Q: The target is Mediator of RNA polymerase II transcription subunit 15, from Arthropoda.

Target sequence: MADNTQGDQSWRTQPFRQNVRGKIEEAIRQAANPTFRSATEMENHVFQKARSKDEYLSFVARLIIHVREMIGVVGRRRR

Starting minibinder: SESDLYFEVLDALIEKKEKGLRMVRRAARETSDPEKIRKAGRKARRIVIKKYEKYASDPKYRKLAKELKKMRKLILARIDNVVEEALANQ

A model of the two together, with the target as the first chain:
Amino acid sequence: MADNTQGDQSWRTQPFRQNVRGKIEEAIRQAANPTFRSATEMENHVFQKARSKDEYLSFVARLIIHVREMIGVVGRRRR
Amino acid sequence: SESDLYFEVLDALIEKKEKGLRMVRRAARETSDPEKIRKAGRKARRIVIKKYEKYASDPKYRKLAKELKKMRKLILARIDNVVEEALANQ
């Protein structure tokens, strides 16, 4: 198998990941109650299973939608 | 940054999804007619699609076109699931 890095690798850099962690943290803060998991832990999980930028962003979007819905059932909706 | 643009769109589409889902859930509380609930679902989808199209046609977001299509699909699938739950819970 040729060692061919396919696709954009920018998602693996620390600045990119830190920005994503910030967005996940903001979704958690919009909740009425904080989760027991940190944005860092959730981002780490997504990062480890994603194989491309597209996959990483899709997993992050799914995570944010989920977090806001769990919290939207019981918590605040606006900042 | 391009990630900031991505999450800007995500936030806007989630807002429209939540507005649309309020319409679906309201319909489910007010009627048992499956067609009225499905109609609320189609309206919810339209609200999201209309907002998506504003971003998809804007050159500022062109480099994210593939990601935005997947985001749209994910959000629309969620609306569809909520409609199915509402119909099942009648």
């Amino acid at each position: 198998m040729a060692d061919n890095t396919q696709g954009d690798q920018s998602w693996r850099t620390q600045p990119f990941r830190q920005n994503v962690r910030g967005k996940i943290e903001e979704a958690i803060r919009q909740a009425a109650n904080p989760t027991f998991r940190s944005a860092t832990e959730m981002e780490n999980h997504v990062f480890q299973k994603a194989r491309s930028k597209d996959e990483y962003l899709s997993f992050v979007a799914r995570l944010i939608i989920h977090v806001r819905e769990m919290i939207g059932v019981v918590g605040r909706r606006r900042r | 940054s391009e990630s900031d643009l991505y999450f800007e769109v995500l936030d806007a589409l989630i807002e429209k999804k939540e507005k649309g889902l309020r319409m679906v859930r309201r319909a489910a509380r007010e009627t048992s007619d499956p067609e009225k609930i499905r109609k609320a679902g189609r309206k919810a989808r339209r609200i999201v699609i209309k907002k998506y199209e504003k971003y998809a046609s804007d050159p500022k977001y062109r480099k994210l076109a593939k990601e935005l299509k997947k985001m749209r699909k994910l959000i629309l699938a969620r609306i569809d699931n909520v409609v199915e739950e509402a119909l099942a819970n009648q």

A: None of these binders has been made or tested; the structures and binding effects are all predictions.

Q: How does the binder fare with E2Y/F7Y/L74S?

A: It comes out far behind in the prediction. F7, in the binder's first helix, originally nestles against target V20, K23, V60 and I64, while L74, in its third, meets target A61, R62 and I65. The variant docks differently, with Y2 at target R37, Y7 hydrogen-bonded to E41 and S74 at M70. Added hydroxyls may suit the original, largely nonpolar surface poorly, but no single substitution can be blamed.

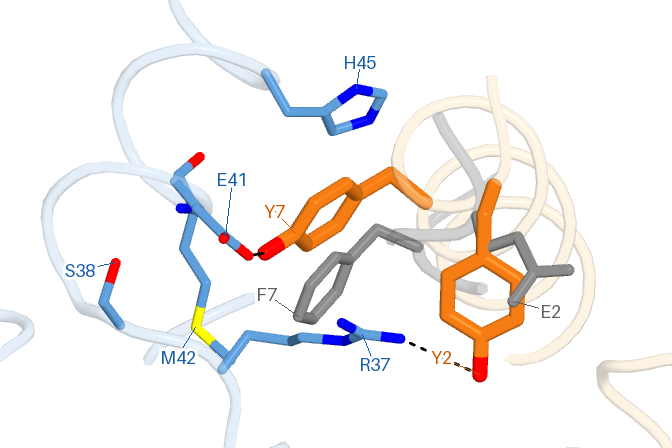
F7Y and E2Y near target R37, E41, M42 and H45, with the old binder laid onto the new pose; old side chains are gray, new ones orange and target residues blue. Only one of the repeated predictions is pictured each time, with dashes for its possible hydrogen bonds; only those that persist from model to model count as bonds in the text.

Q: What about Y6L/L10Y/K70L?

A: The prediction puts this design far behind, with no reliable placement on the target. It replaces Y6's ring and backbone hydrogen bond at target L57, enlarges L10 against target A61 and I64, and removes K70's salt bridge to target D54. Any of these could matter.

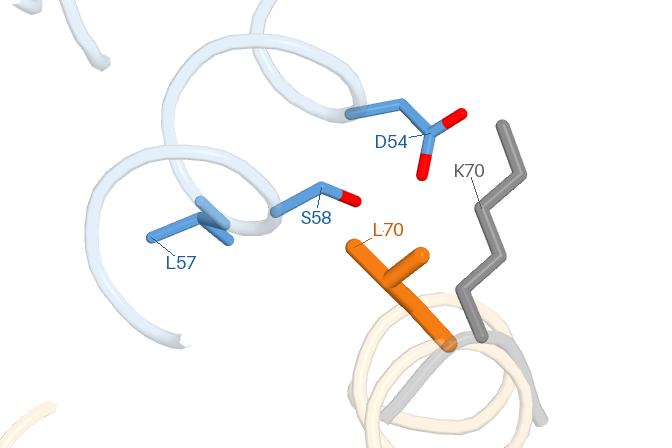
K70L overlaid on the earlier pose, near target D54, L57 and S58.

Q: And F7M/I14V/E67N?

A: This one comes out about level, so the start remains the working design. M7 keeps target V20, K23 and V60 but loses I64, suggesting that a flexible nonpolar chain can stand in for the ring. The shorter V14 only grazes target I65, while N67 gains a hydrogen bond to target D54. Gains and losses may cancel.

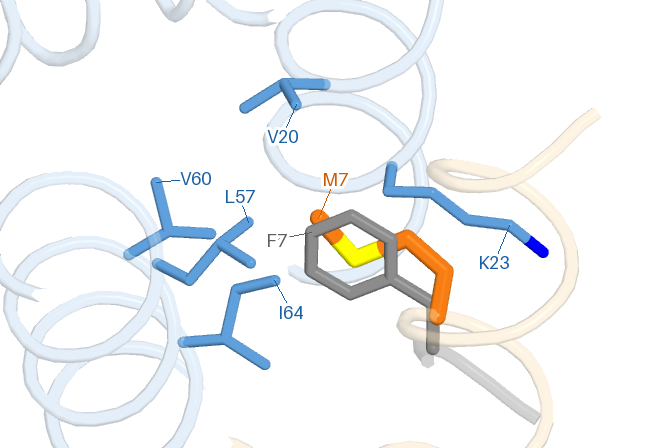
F7M among target V20, K23, L57, V60 and I64.

Q: What does F7E do alone?

A: It falls far behind in the prediction, and the binder has no dependable pose. Burying a carboxylate against target V20, V60 and I64 is probably too costly, even with K23 nearby.

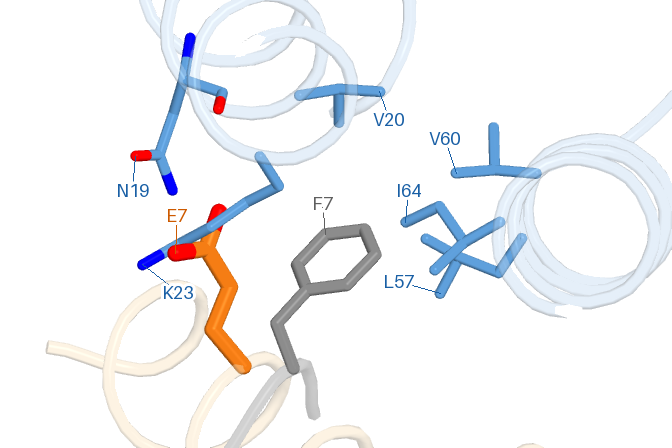
F7E overlaid on the earlier pose, near target V20, K23, V60 and I64.

Q: How does L10K/E18D turn out?

A: Far behind, with the modelled docking uncertain. Binder E18 only skims target R68 and R77, whereas L10 lies against A61 and I64. A charge on that nonpolar patch is the likelier problem, though this pair cannot establish it.

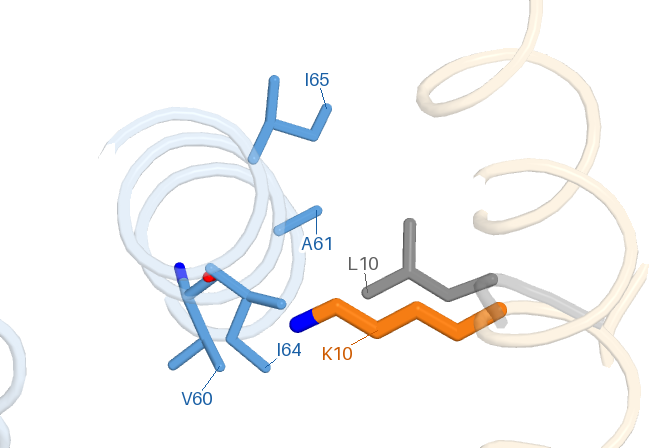
L10K overlaid on the earlier pose, near target V60, A61, I64 and I65.

Q: What happens with E67Y?

A: It comes out ahead in the prediction and becomes the working design. The glutamate, in the binder's third helix, hardly reaches target D54 and L57; tyrosine rests against both, and K53 too. The ring plausibly covers more surface while removing a negative charge beside D54.

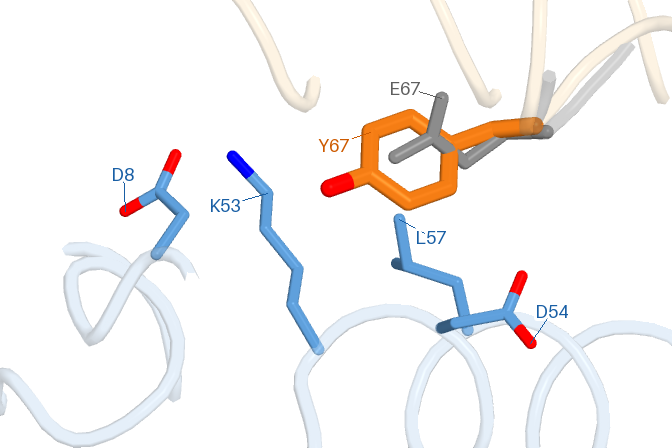
E67Y with target D8, K53, D54 and L57.

Q: With Y67 in place, what about F7K/R25M/L74I?

A: The design lands far behind in the prediction. The binder shifts, and K7 retains only target K23, abandoning the nonpolar residues F7 covered. Binder position 25 has no lasting contact either way, and I74 keeps target R62 while adding I65. The lost hydrophobic contact at position 7 seems the likeliest cause.

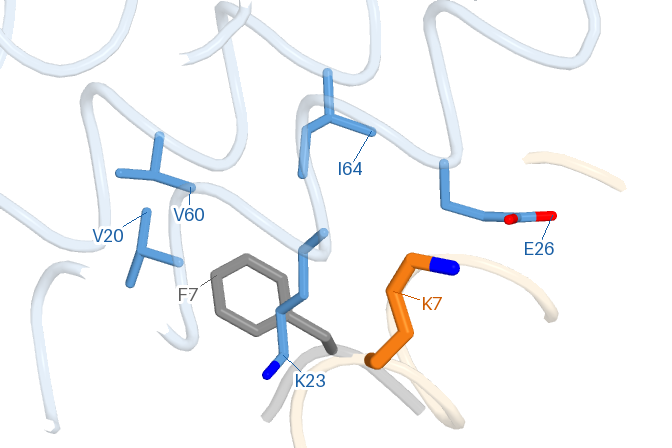
F7K near target V20, K23, E26, V60 and I64.

Q: And I75Y?

A: It trails far behind, with no convincing predicted complex. Binder I75 only brushes target I65, so its contacts do not explain the loss. Tyrosine might crowd the interface or disturb the binder's own core.

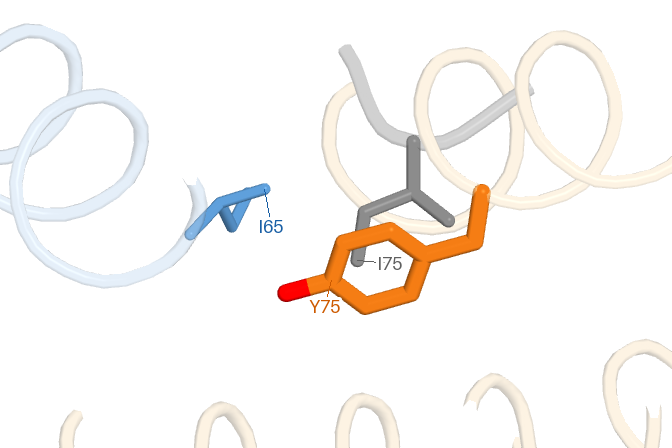
I75Y beside target I65.

Q: Where does S3L/E18Q end up?

A: Ahead in the prediction, and both substitutions are carried forward. Near the start of the first helix, S3 touches target F16 and hydrogen-bonds to N19; leucine trades that bond for broader contact with F16, N19 and V20. Q18 stays peripheral, while binder R25 gains a salt bridge to target E69. Better nonpolar coverage by L3 is a plausible reason, though it is not isolated.

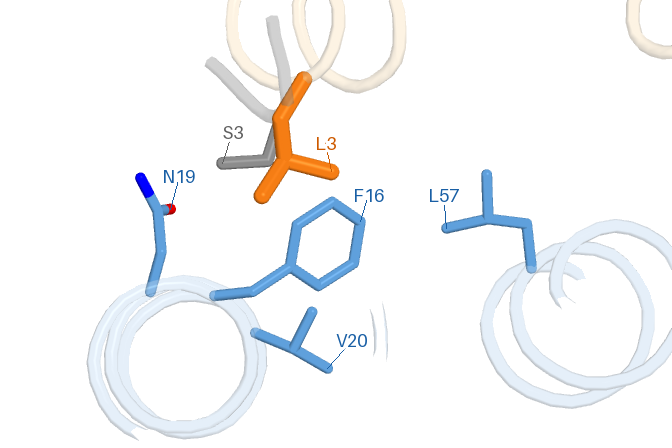
S3L with target F16, N19, V20 and L57.

Q: What follows from L3I/Y6M/K17D?

A: The prediction leaves it far behind and cannot settle on a pose. Isoleucine changes the shape facing target F16, methionine removes the ring at target L57, and aspartate turns binder K17's salt bridge with target E69 into a likely repulsion. Their effects cannot be separated.

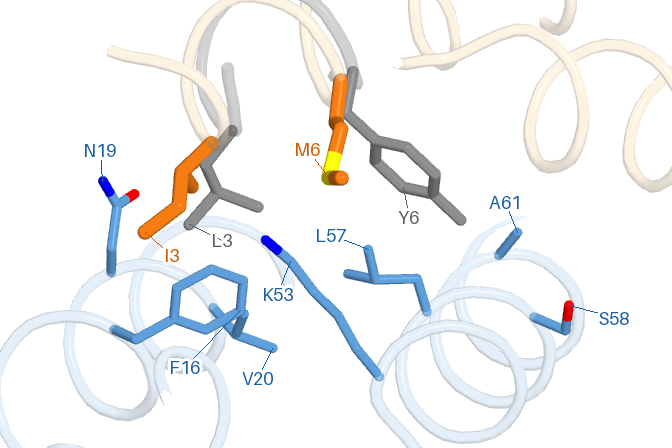
L3I and Y6M near target F16, N19, V20, L57 and A61.

Q: And L3W/K17D/R78N?

A: This also comes out far behind, without a trustworthy docking. Binder K17 and R78 both pair with target E69, and neither replacement is positive. Tryptophan may also be too bulky for leucine's place beside target F16 and V20.

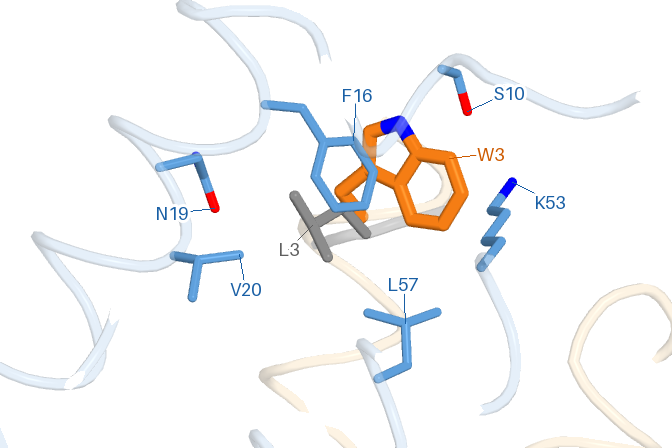
L3W near target F16, N19, V20 and L57.

Q: How does F7E fare now that L3 and Y67 are present?

A: Again it is far behind in the prediction, with no clear pose. The added contacts apparently cannot offset a charge against target V20, V60 and I64.

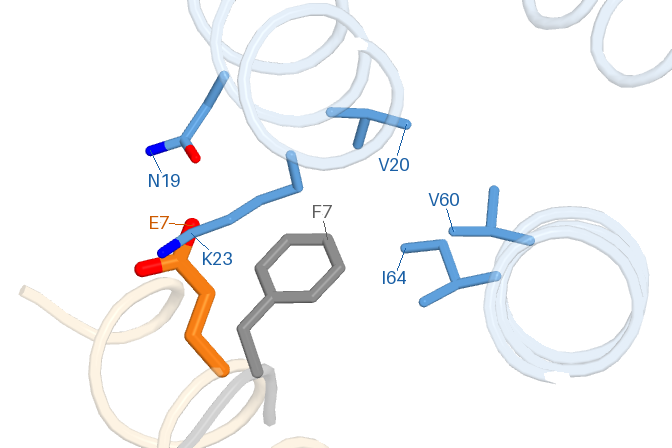
F7E overlaid on the earlier pose, near target N19, V20, K23, V60 and I64.

Q: What about Y6F/K70D/M71N?

A: This design comes out ahead in the prediction and becomes the working design. F6 stays against target L57 without the backbone hydrogen bond, so the hydroxyl seems dispensable. D70 gives up lysine's hydrogen bond to target S58. N71, replacing a methionine with no consistent contact, bonds to the S58 backbone and touches target I65. That new anchor may help, but the credit belongs to the set.

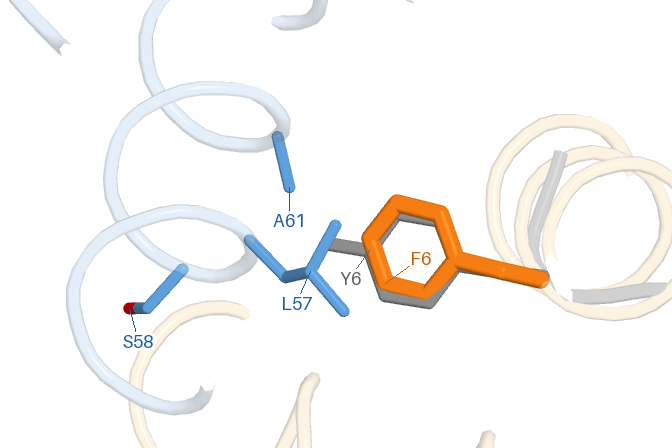
Y6F with target L57, S58 and A61.

Q: Does R25Y change anything?

A: It finishes about level in the prediction and is not kept. By now binder R25 only grazes target E69, and tyrosine finds no stable partner, so there is probably little to gain or lose.

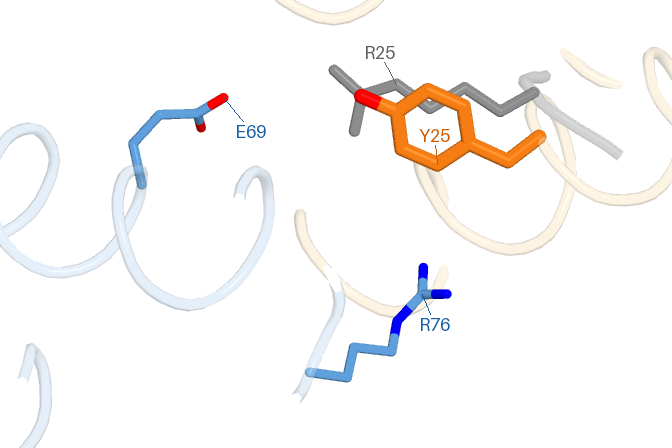
R25Y near target E69 and R76.

Q: And F6T/Y67H?

A: The pair comes out far behind in the prediction. T6 scarcely reaches target L57, and H67 hydrogen-bonds to target D54 but loses K53 and L57. Both original rings cover L57, and the new bond apparently cannot make up for exposing it.

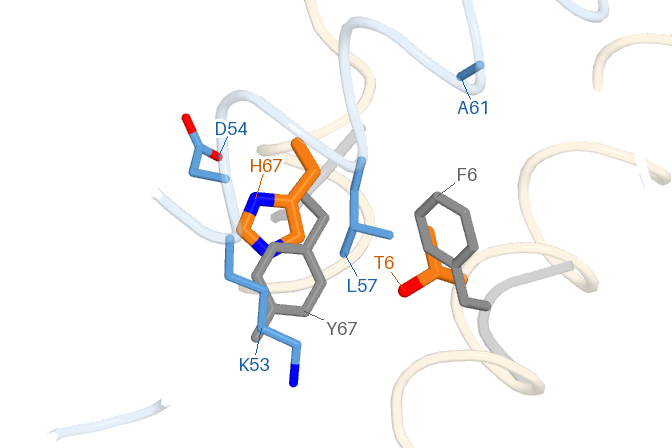
Y67H and F6T with target K53, D54, L57 and A61.

Q: What does L74I do by itself?

A: The predicted result is about even, so L74 stays. Both side chains lie against target R62, suggesting that either branching pattern fits. It also makes L74I an unlikely cause of the loss with F7K/R25M/L74I.

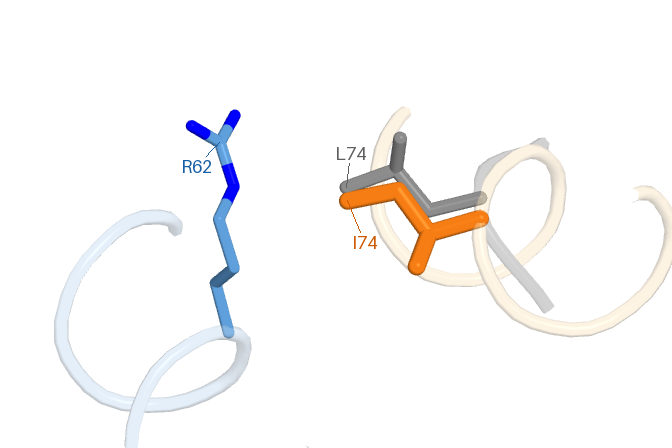
L74I beside target R62.

Q: And L10K by itself?

A: It drops far behind, and the prediction gives no firm placement. Binder L10 now sits against target A61, I64 and I65, which offer no partner for a positive charge. This supports the earlier suspicion about L10K/E18D.

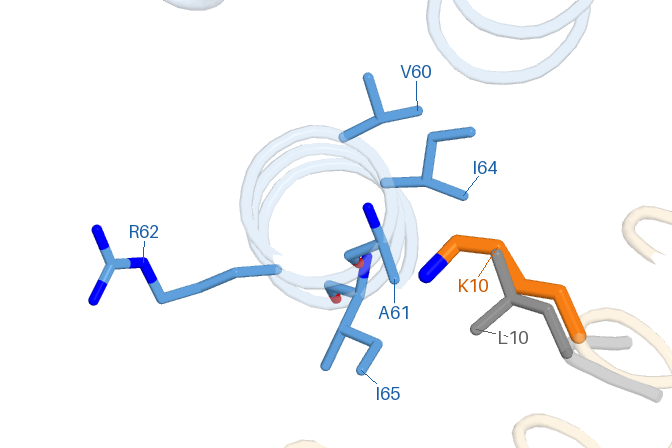
L10K overlaid on the earlier pose, near target A61, R62, I64 and I65.

Q: How about L3K/F6K/R78H?

A: The prediction places it far behind, with the docking unresolved. Lysines replace the binder's nonpolar contacts with target F16, V20 and L57, while the shorter, mostly neutral histidine is unlikely to keep the salt bridge to target E69. Each could contribute.

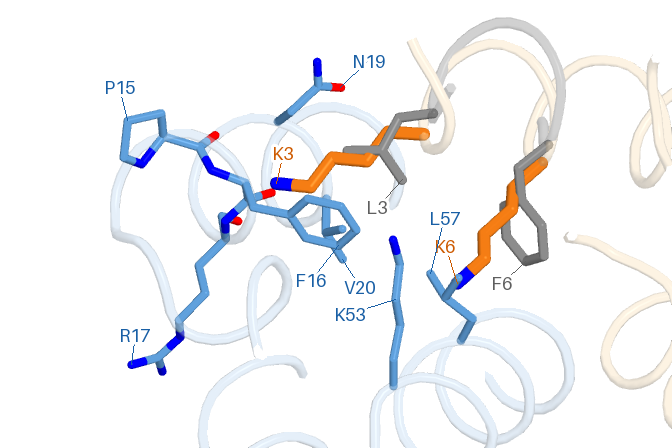
L3K and F6K overlaid on the earlier pose, near target F16, N19, V20 and L57.

Q: And F6V/I75T?

A: It comes out far behind, lacking a credible predicted pose. Valine offers target L57 less surface than a ring, and threonine puts a hydroxyl where binder I75 now meets target I65. Either change could loosen the fit.

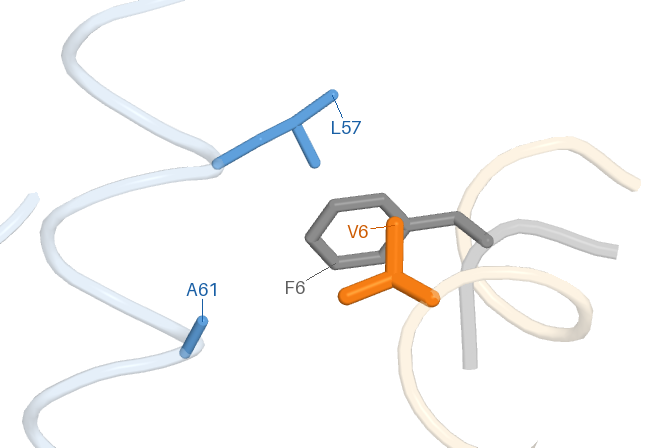
F6V beside target L57 and A61.

Q: Which design is best overall?

A: The one carrying S3L/Y6F/E18Q/E67Y/K70D/M71N, which comes out far ahead of the start in the prediction, with a confidently modelled interface.

Final sequence: SELDLFFEVLDALIEKKQKGLRMVRRAARETSDPEKIRKAGRKARRIVIKKYEKYASDPKYRKLAKYLKDNRKLILARIDNVVEEALANQ

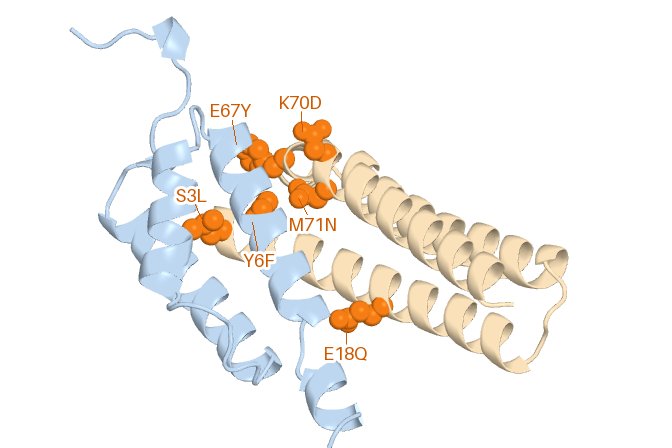
The whole final complex, with the target pale blue, the binder pale orange and side chains that differ from the start as orange spheres.

Q: What does this target want from a binder?

A: The predictions favor a nonpolar stripe along the binder's first helix: leucine at 3 against target F16 and V20, an aromatic ring at 6 against L57, phenylalanine or perhaps methionine at 7 against K23 and V60, and leucine at 10 against A61, I64 and I65. From the third helix, they favor tyrosine at 67 over target K53, D54 and L57, leucine or isoleucine at 74 against R62, and isoleucine at 75 beside I65.

Polar contacts complete the interface: binder N71 bonds to the target's S58 backbone, D11 pairs with target R68, and K17 and R78 pair with target E69, though none is changed in isolation.

The clearest things to avoid are a charge at binder position 7 or 10 and tyrosine at 75. Designs that lose the ring at 6 or the positive charges facing target E69 also fall behind in the prediction, but always alongside other substitutions.